Scientist: The target is a DUF86 domain-containing protein from Blastochloris, with the sequence MSGRTTVDFLTDARDHCLMLADRARDVAPAAFAVDEVRLQSAIYCVLVIGEAMNRVPKEVRTLVPEVAWEPAIAMRNRLVHAYWLADPEIVFRVAADDAPKLAGQLDRLILRLS

The starting nanobody, numbered sequentially, is QVKLEESGGGLVQAGGSLRLSCAASERFLGIPTMAWFRQAPGAEREFVAVINKNGRKIYYADSVKGRFTISRDNAKVTVYLQMNNLKREDTAVYFCAVNLIGLLSSDPSEYDYWGQGTQVTVSS

Predicted structure:
Amino acid sequence: MSGRTTVDFLTDARDHCLMLADRARDVAPAAFAVDEVRLQSAIYCVLVIGEAMNRVPKEVRTLVPEVAWEPAIAMRNRLVHAYWLADPEIVFRVAADDAPKLAGQLDRLILRLS
Amino acid sequence: QVKLEESGGGLVQAGGSLRLSCAASERFLGIPTMAWFRQAPGAEREFVAVINKNGRKIYYADSVKGRFTISRDNAKVTVYLQMNNLKREDTAVYFCAVNLIGLLSSDPSEYDYWGQGTQVTVSS
Repeated sequence: MSGRTTVDFLTDARDHCLMLADRARDVAPAAFAVDEVRLQSAIYCVLVIGEAMNRVPKEVRTLVPEVAWEPAIAMRNRLVHAYWLADPEIVFRVAADDAPKLAGQLDRLILRLS
Repeated sequence: QVKLEESGGGLVQAGGSLRLSCAASERFLGIPTMAWFRQAPGAEREFVAVINKNGRKIYYADSVKGRFTISRDNAKVTVYLQMNNLKREDTAVYFCAVNLIGLLSSDPSEYDYWGQGTQVTVSS
């Protein structure tokens, strides 16, 4: 029985970064904020990204310390406990600005480990 | 690791001014809420001011309204506190704090990252 590998977790995180970025594509922040289904989908992606990144061993994280490991994990932990308090525009900015960058960083790490 | 570092504290005469700065060592995801709190000896940590991502929502404790101004520079990941007309009761350690999900709160338990604090002492 095979278990989940580090590359599996990195792949999950990268794929959800790409999906998160898609949630903000061609949408104004105000429209994103009131689109309940889109916002919930974006929040779900943030939760998966943070959880998957948390599963990556710390020694692997040191290979690319410029990646926002701790901030992504912390945001996931905060949202699990307080998603109803989150400013939708923060989620939008993570989706539009941070997710594409993180996806690229994770993709390069996946290639390095493969 | 993201670290917050306050600076600009010191000793100042009553009626004087100081400007505090708090810089993050690296960028957070998004543009989070940033705030100032203070703690005098033997007292609980007290809310001072909070500012949202673009500076359009700002709140102050009643005790500092009209005397203190919070601002931020998002390119530098830095929050400022301009303190004018300082009083002896403003003497405290001042802490900056970050809320990762954009919540504007006076409750210290809602904040995810904290600086080490900088001492402000107001003398007669």

Colleague: Every structure and binding outcome here is a prediction, with no measured affinity behind it.

Scientist: What does the first step, R56E+S109I, do to the nanobody?

Colleague: Predicted binding is improved, and both swaps are kept. Position 56 in CDR2 has no lasting target contact before or after. In CDR3, I109 just brushes target R78, where serine made no steady contact. So little contact hardly explains the gain.

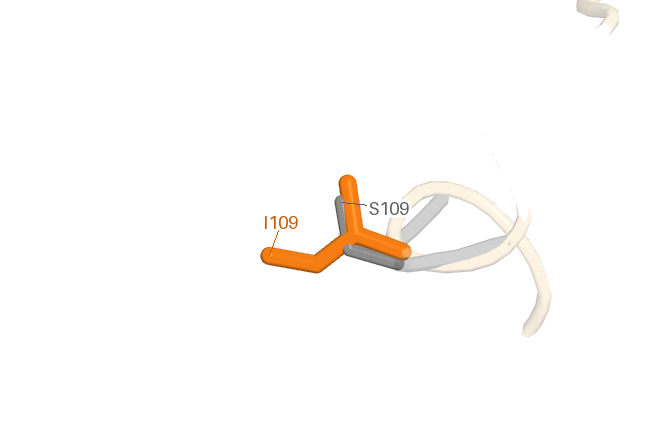
S109I, with no target residue near enough to draw; close-ups show old side chains in gray, new ones in orange and target residues in blue. Each close-up shows one of several predicted models, with close polar atoms joined by dashes; a bond that most other predictions lack is treated as absent in the text.

Scientist: And adding L29R+G30K+I101W+D112W?

Colleague: The predicted effect is strongly negative, with no reliable binding pose. In CDR1, L29 lay against a largely nonpolar target patch of P71, A72, M75, V94 and D98, while G30's backbone hydrogen-bonded to D98. In CDR3, I101 nestled among target R78, L79, A82, L85 and A86, and D112 formed a salt bridge with R78. Added charge or bulk could upset any of these.

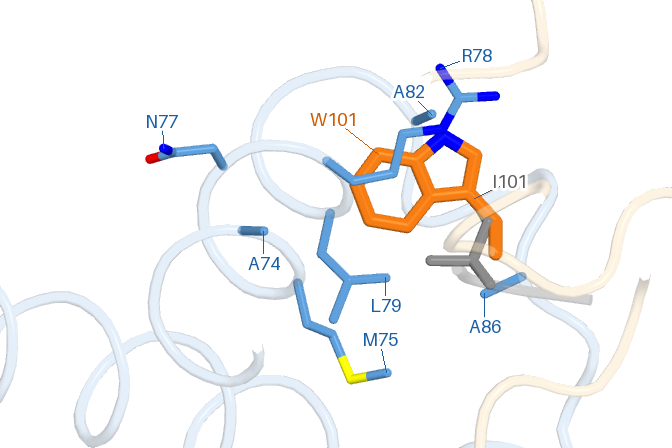
I101W, overlaid on the earlier pose, near target M75, R78, L79, A82 and A86.

Scientist: What about L29V+I101N?

Colleague: Predicted binding is sharply reduced, and the pose is uncertain. Valine may not reach as far toward target M75 and V94, and asparagine brings a polar group to the greasy surface at L79 and L85. Either could be responsible.

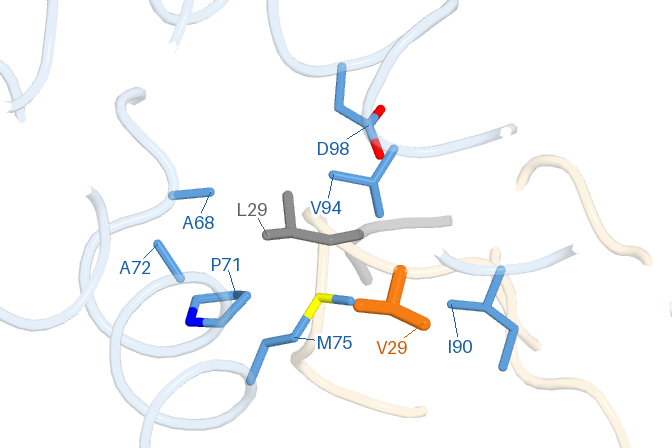
L29V beside target P71, A72, M75, V94 and D98.

Scientist: How does R27E+L29A+L100F+L103Y fare?

Colleague: It has a large negative predicted effect and gives no dependable pose. Binder R27 only grazed target P71, while L100 rested on target A74 and L103 on L85. Alanine probably leaves L29's patch underfilled, and the aromatic rings may crowd CDR3, but these effects cannot be separated.

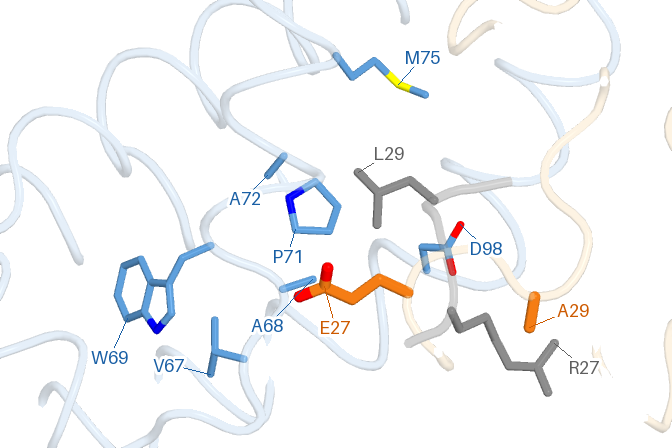
L29A and R27E, overlaid on the earlier pose, near target A68, P71, A72, M75 and D98.

Scientist: Next comes L29W+K53R+S106R+P108E.

Colleague: The predicted effect is positive, making this the best design so far. W29 keeps leucine's contacts and also reaches target L102, suggesting room for a larger hydrophobic side chain. In CDR2, K53 formed salt bridges with target D87 and E89. R53 keeps only the one to E89 and lies against the like-charged target R93. CDR3 positions 106 and 108 make no steady contact either way. Tryptophan is a plausible contributor, though it is not isolated.

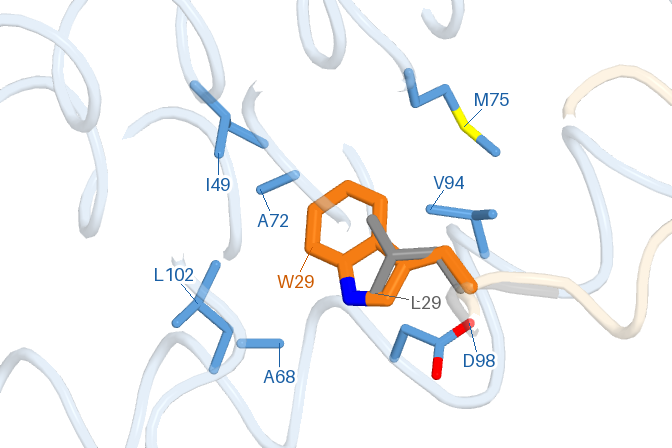
L29W among target I49, A72, M75, V94, D98 and L102.

Scientist: What happens with D112W alone?

Colleague: Predicted binding is greatly reduced, and no trustworthy pose remains. Binder D112 both touched target R78 and paired with its positive charge. Tryptophan cannot supply that salt bridge, and its bulk may be hard to accommodate.

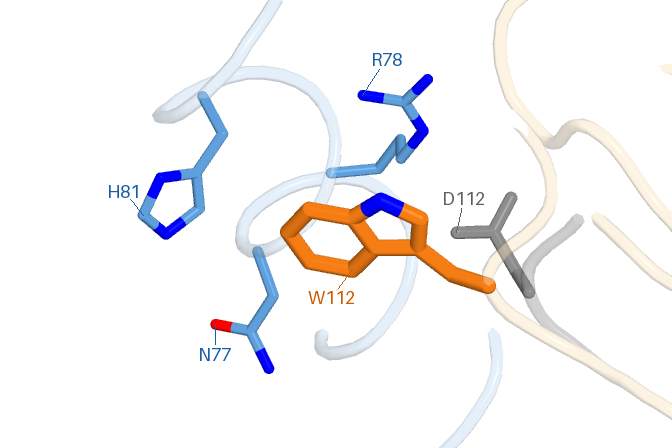
D112W near target N77, R78 and H81.

Scientist: And G102Y+Y113K, both in CDR3?

Colleague: Together they have a strongly negative predicted effect, leaving the pose unresolved. Binder G102 lightly touched target D87 and I90, where a ring may not fit. Y113 hydrogen-bonded to target E70 and lay against E70 and A74. Lysine could complement E70's charge, but lacks tyrosine's flat contact surface.

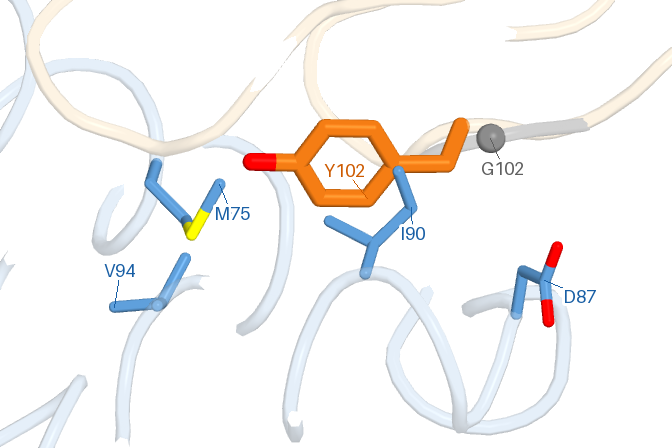
G102Y, overlaid on the earlier pose, near target M75, D87, I90 and V94.

Scientist: Suppose the step is G30W+E110D+D112Y+Y113F.

Colleague: Predicted binding is much reduced, without a credible pose. Binder E110 held target R78 through a salt bridge and a backbone hydrogen bond, and the shorter aspartate may fall short. Y112 removes another charge partner for R78, F113 lacks the hydroxyl for bonding to target E70, and W30 may crowd the backbone's approach to target D98. No single swap can be blamed.

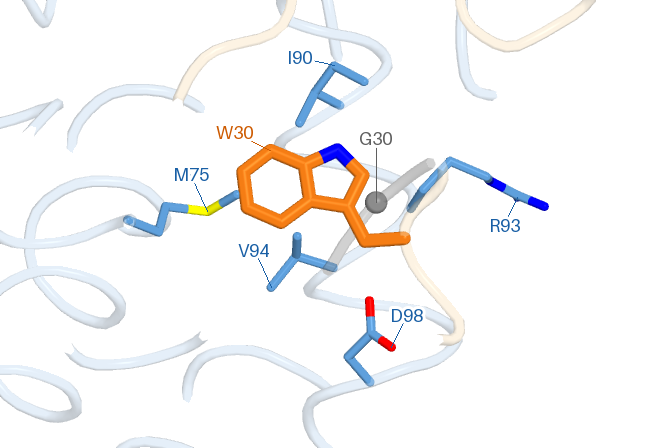
G30W, overlaid on the earlier pose, near target M75, I90, R93, V94 and D98.

Scientist: What does R53W do?

Colleague: Predicted binding is improved, so this becomes the best design so far. Arginine formed a salt bridge with target E89 but sat close to the positive R93. Tryptophan hydrogen-bonds to E89 and rests against R93 without that repulsion. Binder G30 and I31 also gain backbone hydrogen bonds to R93. A neutral ring seems to suit this mixed-charge surface, perhaps letting R93 settle against CDR1.

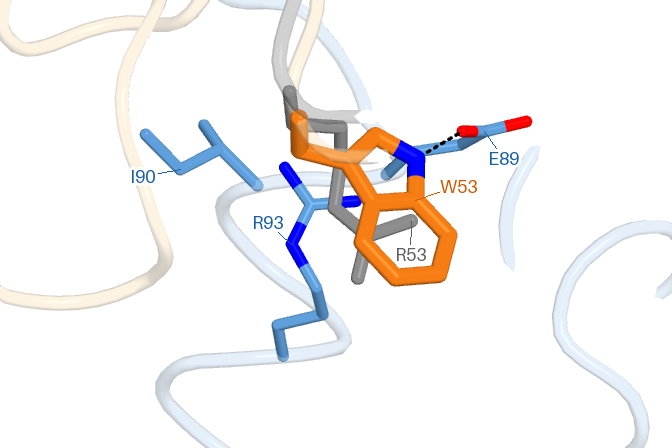
R53W beside target E89, I90 and R93.

Scientist: From there, what about D112F?

Colleague: Here the predicted effect is negative. Phenylalanine still touches target R78, but the salt bridge disappears, as does binder E110's backbone hydrogen bond to R78. As with tryptophan, a ring apparently cannot make up for the lost charge.

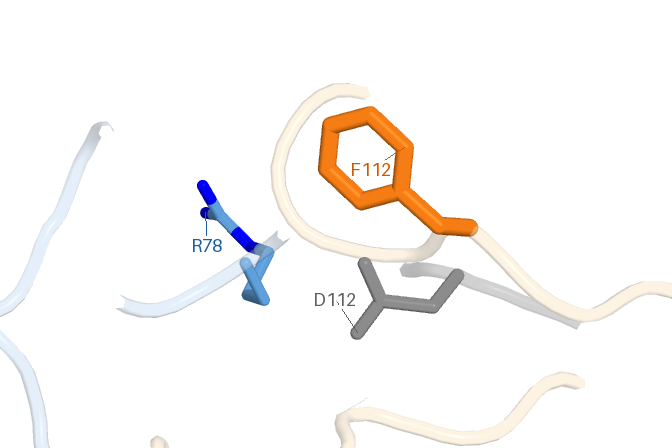
D112F beside target R78.

Scientist: And I31P in CDR1?

Colleague: That swap leaves predicted binding greatly reduced. Proline touches target I90 and R93, and binder W29 gains contact with target I49 and P71. However, the backbone hydrogen bonds from binder positions 30 and 31 to R93 vanish. W53 loses its contact with R93 and now touches target E89 without a hydrogen bond. Proline's rigid backbone probably reshapes the loop and disrupts this network.

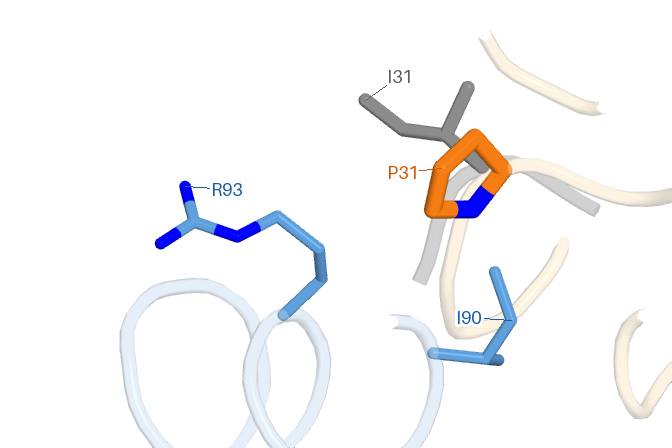
I31P beside target I90 and R93.

Scientist: How about G102Y+E110L?

Colleague: The predicted effect is large and negative. Y102 hydrogen-bonds to target R78's backbone and lies against R78, A82 and L85, but L110 only skims R78 and L85, losing glutamate's salt bridge and hydrogen bond. Binder I101 shifts from target L85 toward M75, and G30 and I31 lose their bonds to target R93. A new salt bridge between binder K57 and target E89 apparently cannot offset the rearrangement.

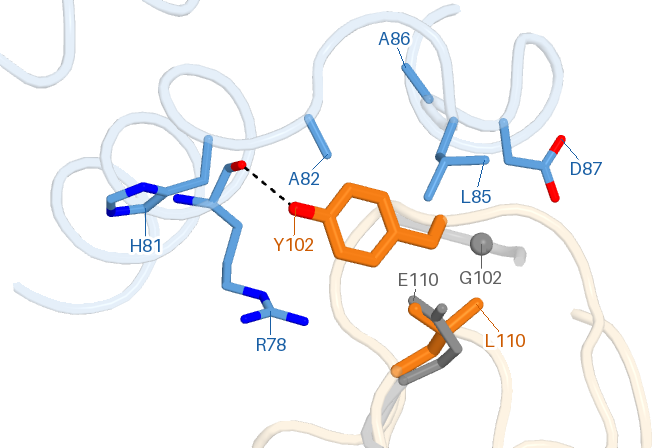
G102Y and E110L, with the old binder overlaid on the new pose, near target R78, H81, A82, L85 and D87.

Scientist: What comes of L100I+D112Y?

Colleague: Predicted binding is reduced. I100 keeps leucine's contact with target A74 and adds R78. Y112 touches R78 without a salt bridge, and binder G30 loses its bond to target R93. Losing the acid fits the other results at 112, though isoleucine's share is unknown.

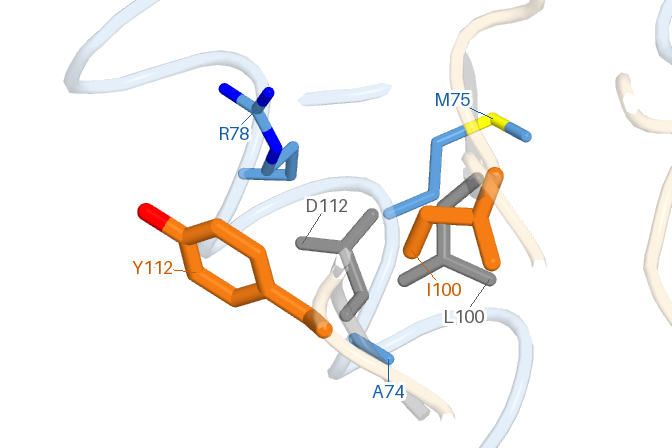
L100I and D112Y near target A74, M75 and R78.

Scientist: And I101P by itself?

Colleague: Its predicted effect is strongly negative, with no convincing pose. Binder I101 fitted against target R78, L79, L85 and A86, and its backbone hydrogen-bonded to that of target D87. Proline has less reach, lacks a backbone NH and constrains the loop, so it could spoil both the fit and the bond.

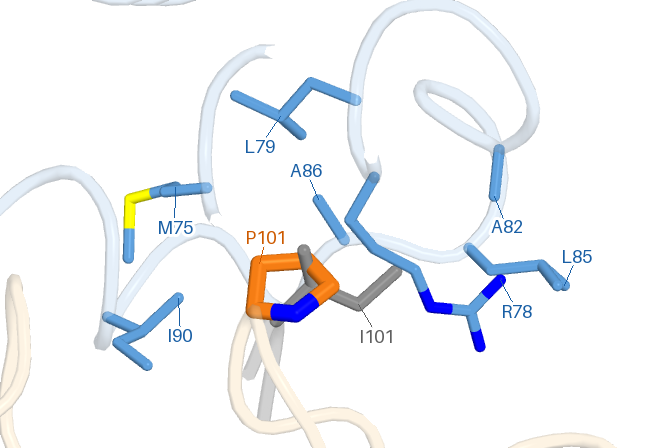
I101P, overlaid on the earlier pose, near target R78, L79, A82, L85 and A86.

Scientist: What about G30Q+I31W+P32L+L100Y?

Colleague: Predicted binding is heavily reduced, and the nanobody's placement is unreliable. Binder G30 and I31 used their backbones to bond to target R93, with G30 also reaching D98. P32 grazed target I90, and L100 covered A74. Larger side chains could displace either loop, but the cause is unresolved.

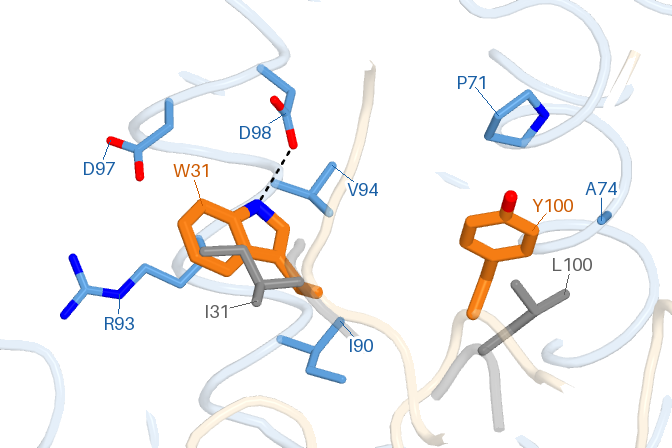
I31W and L100Y near target P71, A74, I90, R93, V94 and D98.

Scientist: How does E26Q+F28Y in CDR1 turn out?

Colleague: The predicted effect is negative. Q26 keeps contact with target P71 and removes a like-charge pairing with target E70. Y28 still brushes P71 but loses phenylalanine's faint contact with target D98, while binder W29 gains P71. These small changes do not explain the decline.

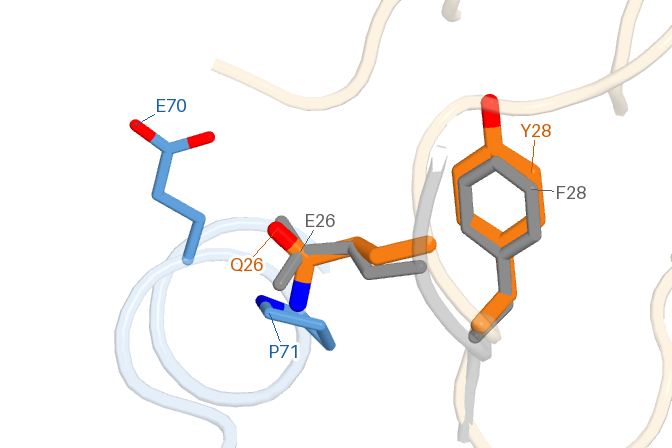
E26Q and F28Y near target E70 and P71.

Scientist: And F28Y+I101P?

Colleague: Predicted binding is again sharply reduced, with the pose in doubt. Binder F28 had only light contact with target P71 and D98, whereas I101 sat closely against L79 and L85. Proline alone gave a similar result, so it is probably enough to explain this one.

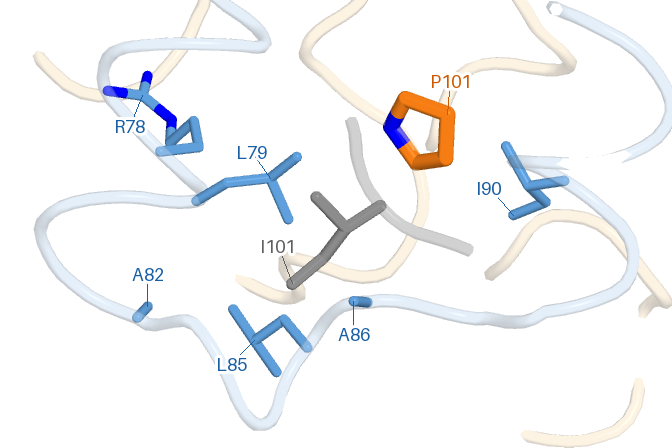
I101P near target R78, L79, A82, L85, A86 and I90.

Scientist: Which design is best overall?

Colleague: The one from the R53W step, with much improved predicted binding over the start and a confidently modelled interface. Relative to the start, it carries L29W+K53W+R56E+S106R+P108E+S109I.

Its sequence is QVKLEESGGGLVQAGGSLRLSCAASERFWGIPTMAWFRQAPGAEREFVAVINWNGEKIYYADSVKGRFTISRDNAKVTVYLQMNNLKREDTAVYFCAVNLIGLLSRDEIEYDYWGQGTQVTVSS

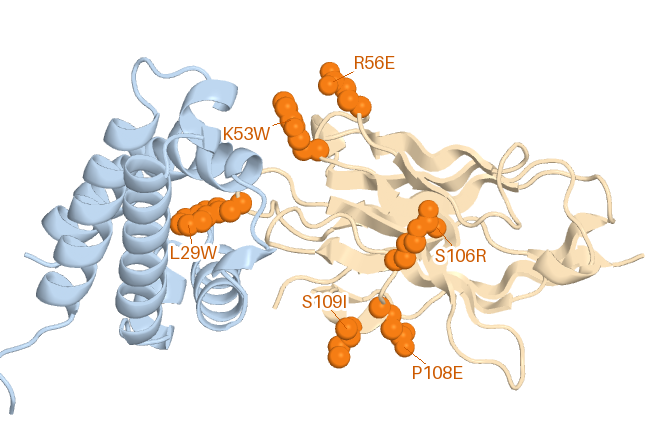
The final complex, with the target pale blue, the binder pale orange and side chains that differ from the start as orange spheres.

Scientist: So what does this target want from a binder?

Colleague: The predictions favor hydrophobic anchors supported by well-placed polar groups. Binder position 29 appears to suit a large hydrophobe, with tryptophan reaching target M75, V94 and L102. I101 fits against target L79 and L85 and bonds to D87's backbone, flanked by binder L100 on target A74 and L103 on L85. Target R78 is best served by acids, clearly at binder position 112 and probably at 110. At binder position 53, tryptophan is preferred to arginine beside target E89 and R93. Binder G30 and I31 supply backbone bonds to R93, and G30 to D98, while Y113 and the framework's Q1 and V2 engage target E70.

The predictions argue against proline at binder positions 31 and 101 and aromatic replacements for D112. Smaller or charged residues at 29, and bulk at 30 or 102, also warrant caution, though those appear only in combined swaps. Extra contact is seldom favored when it costs the bonds to target R78 or R93.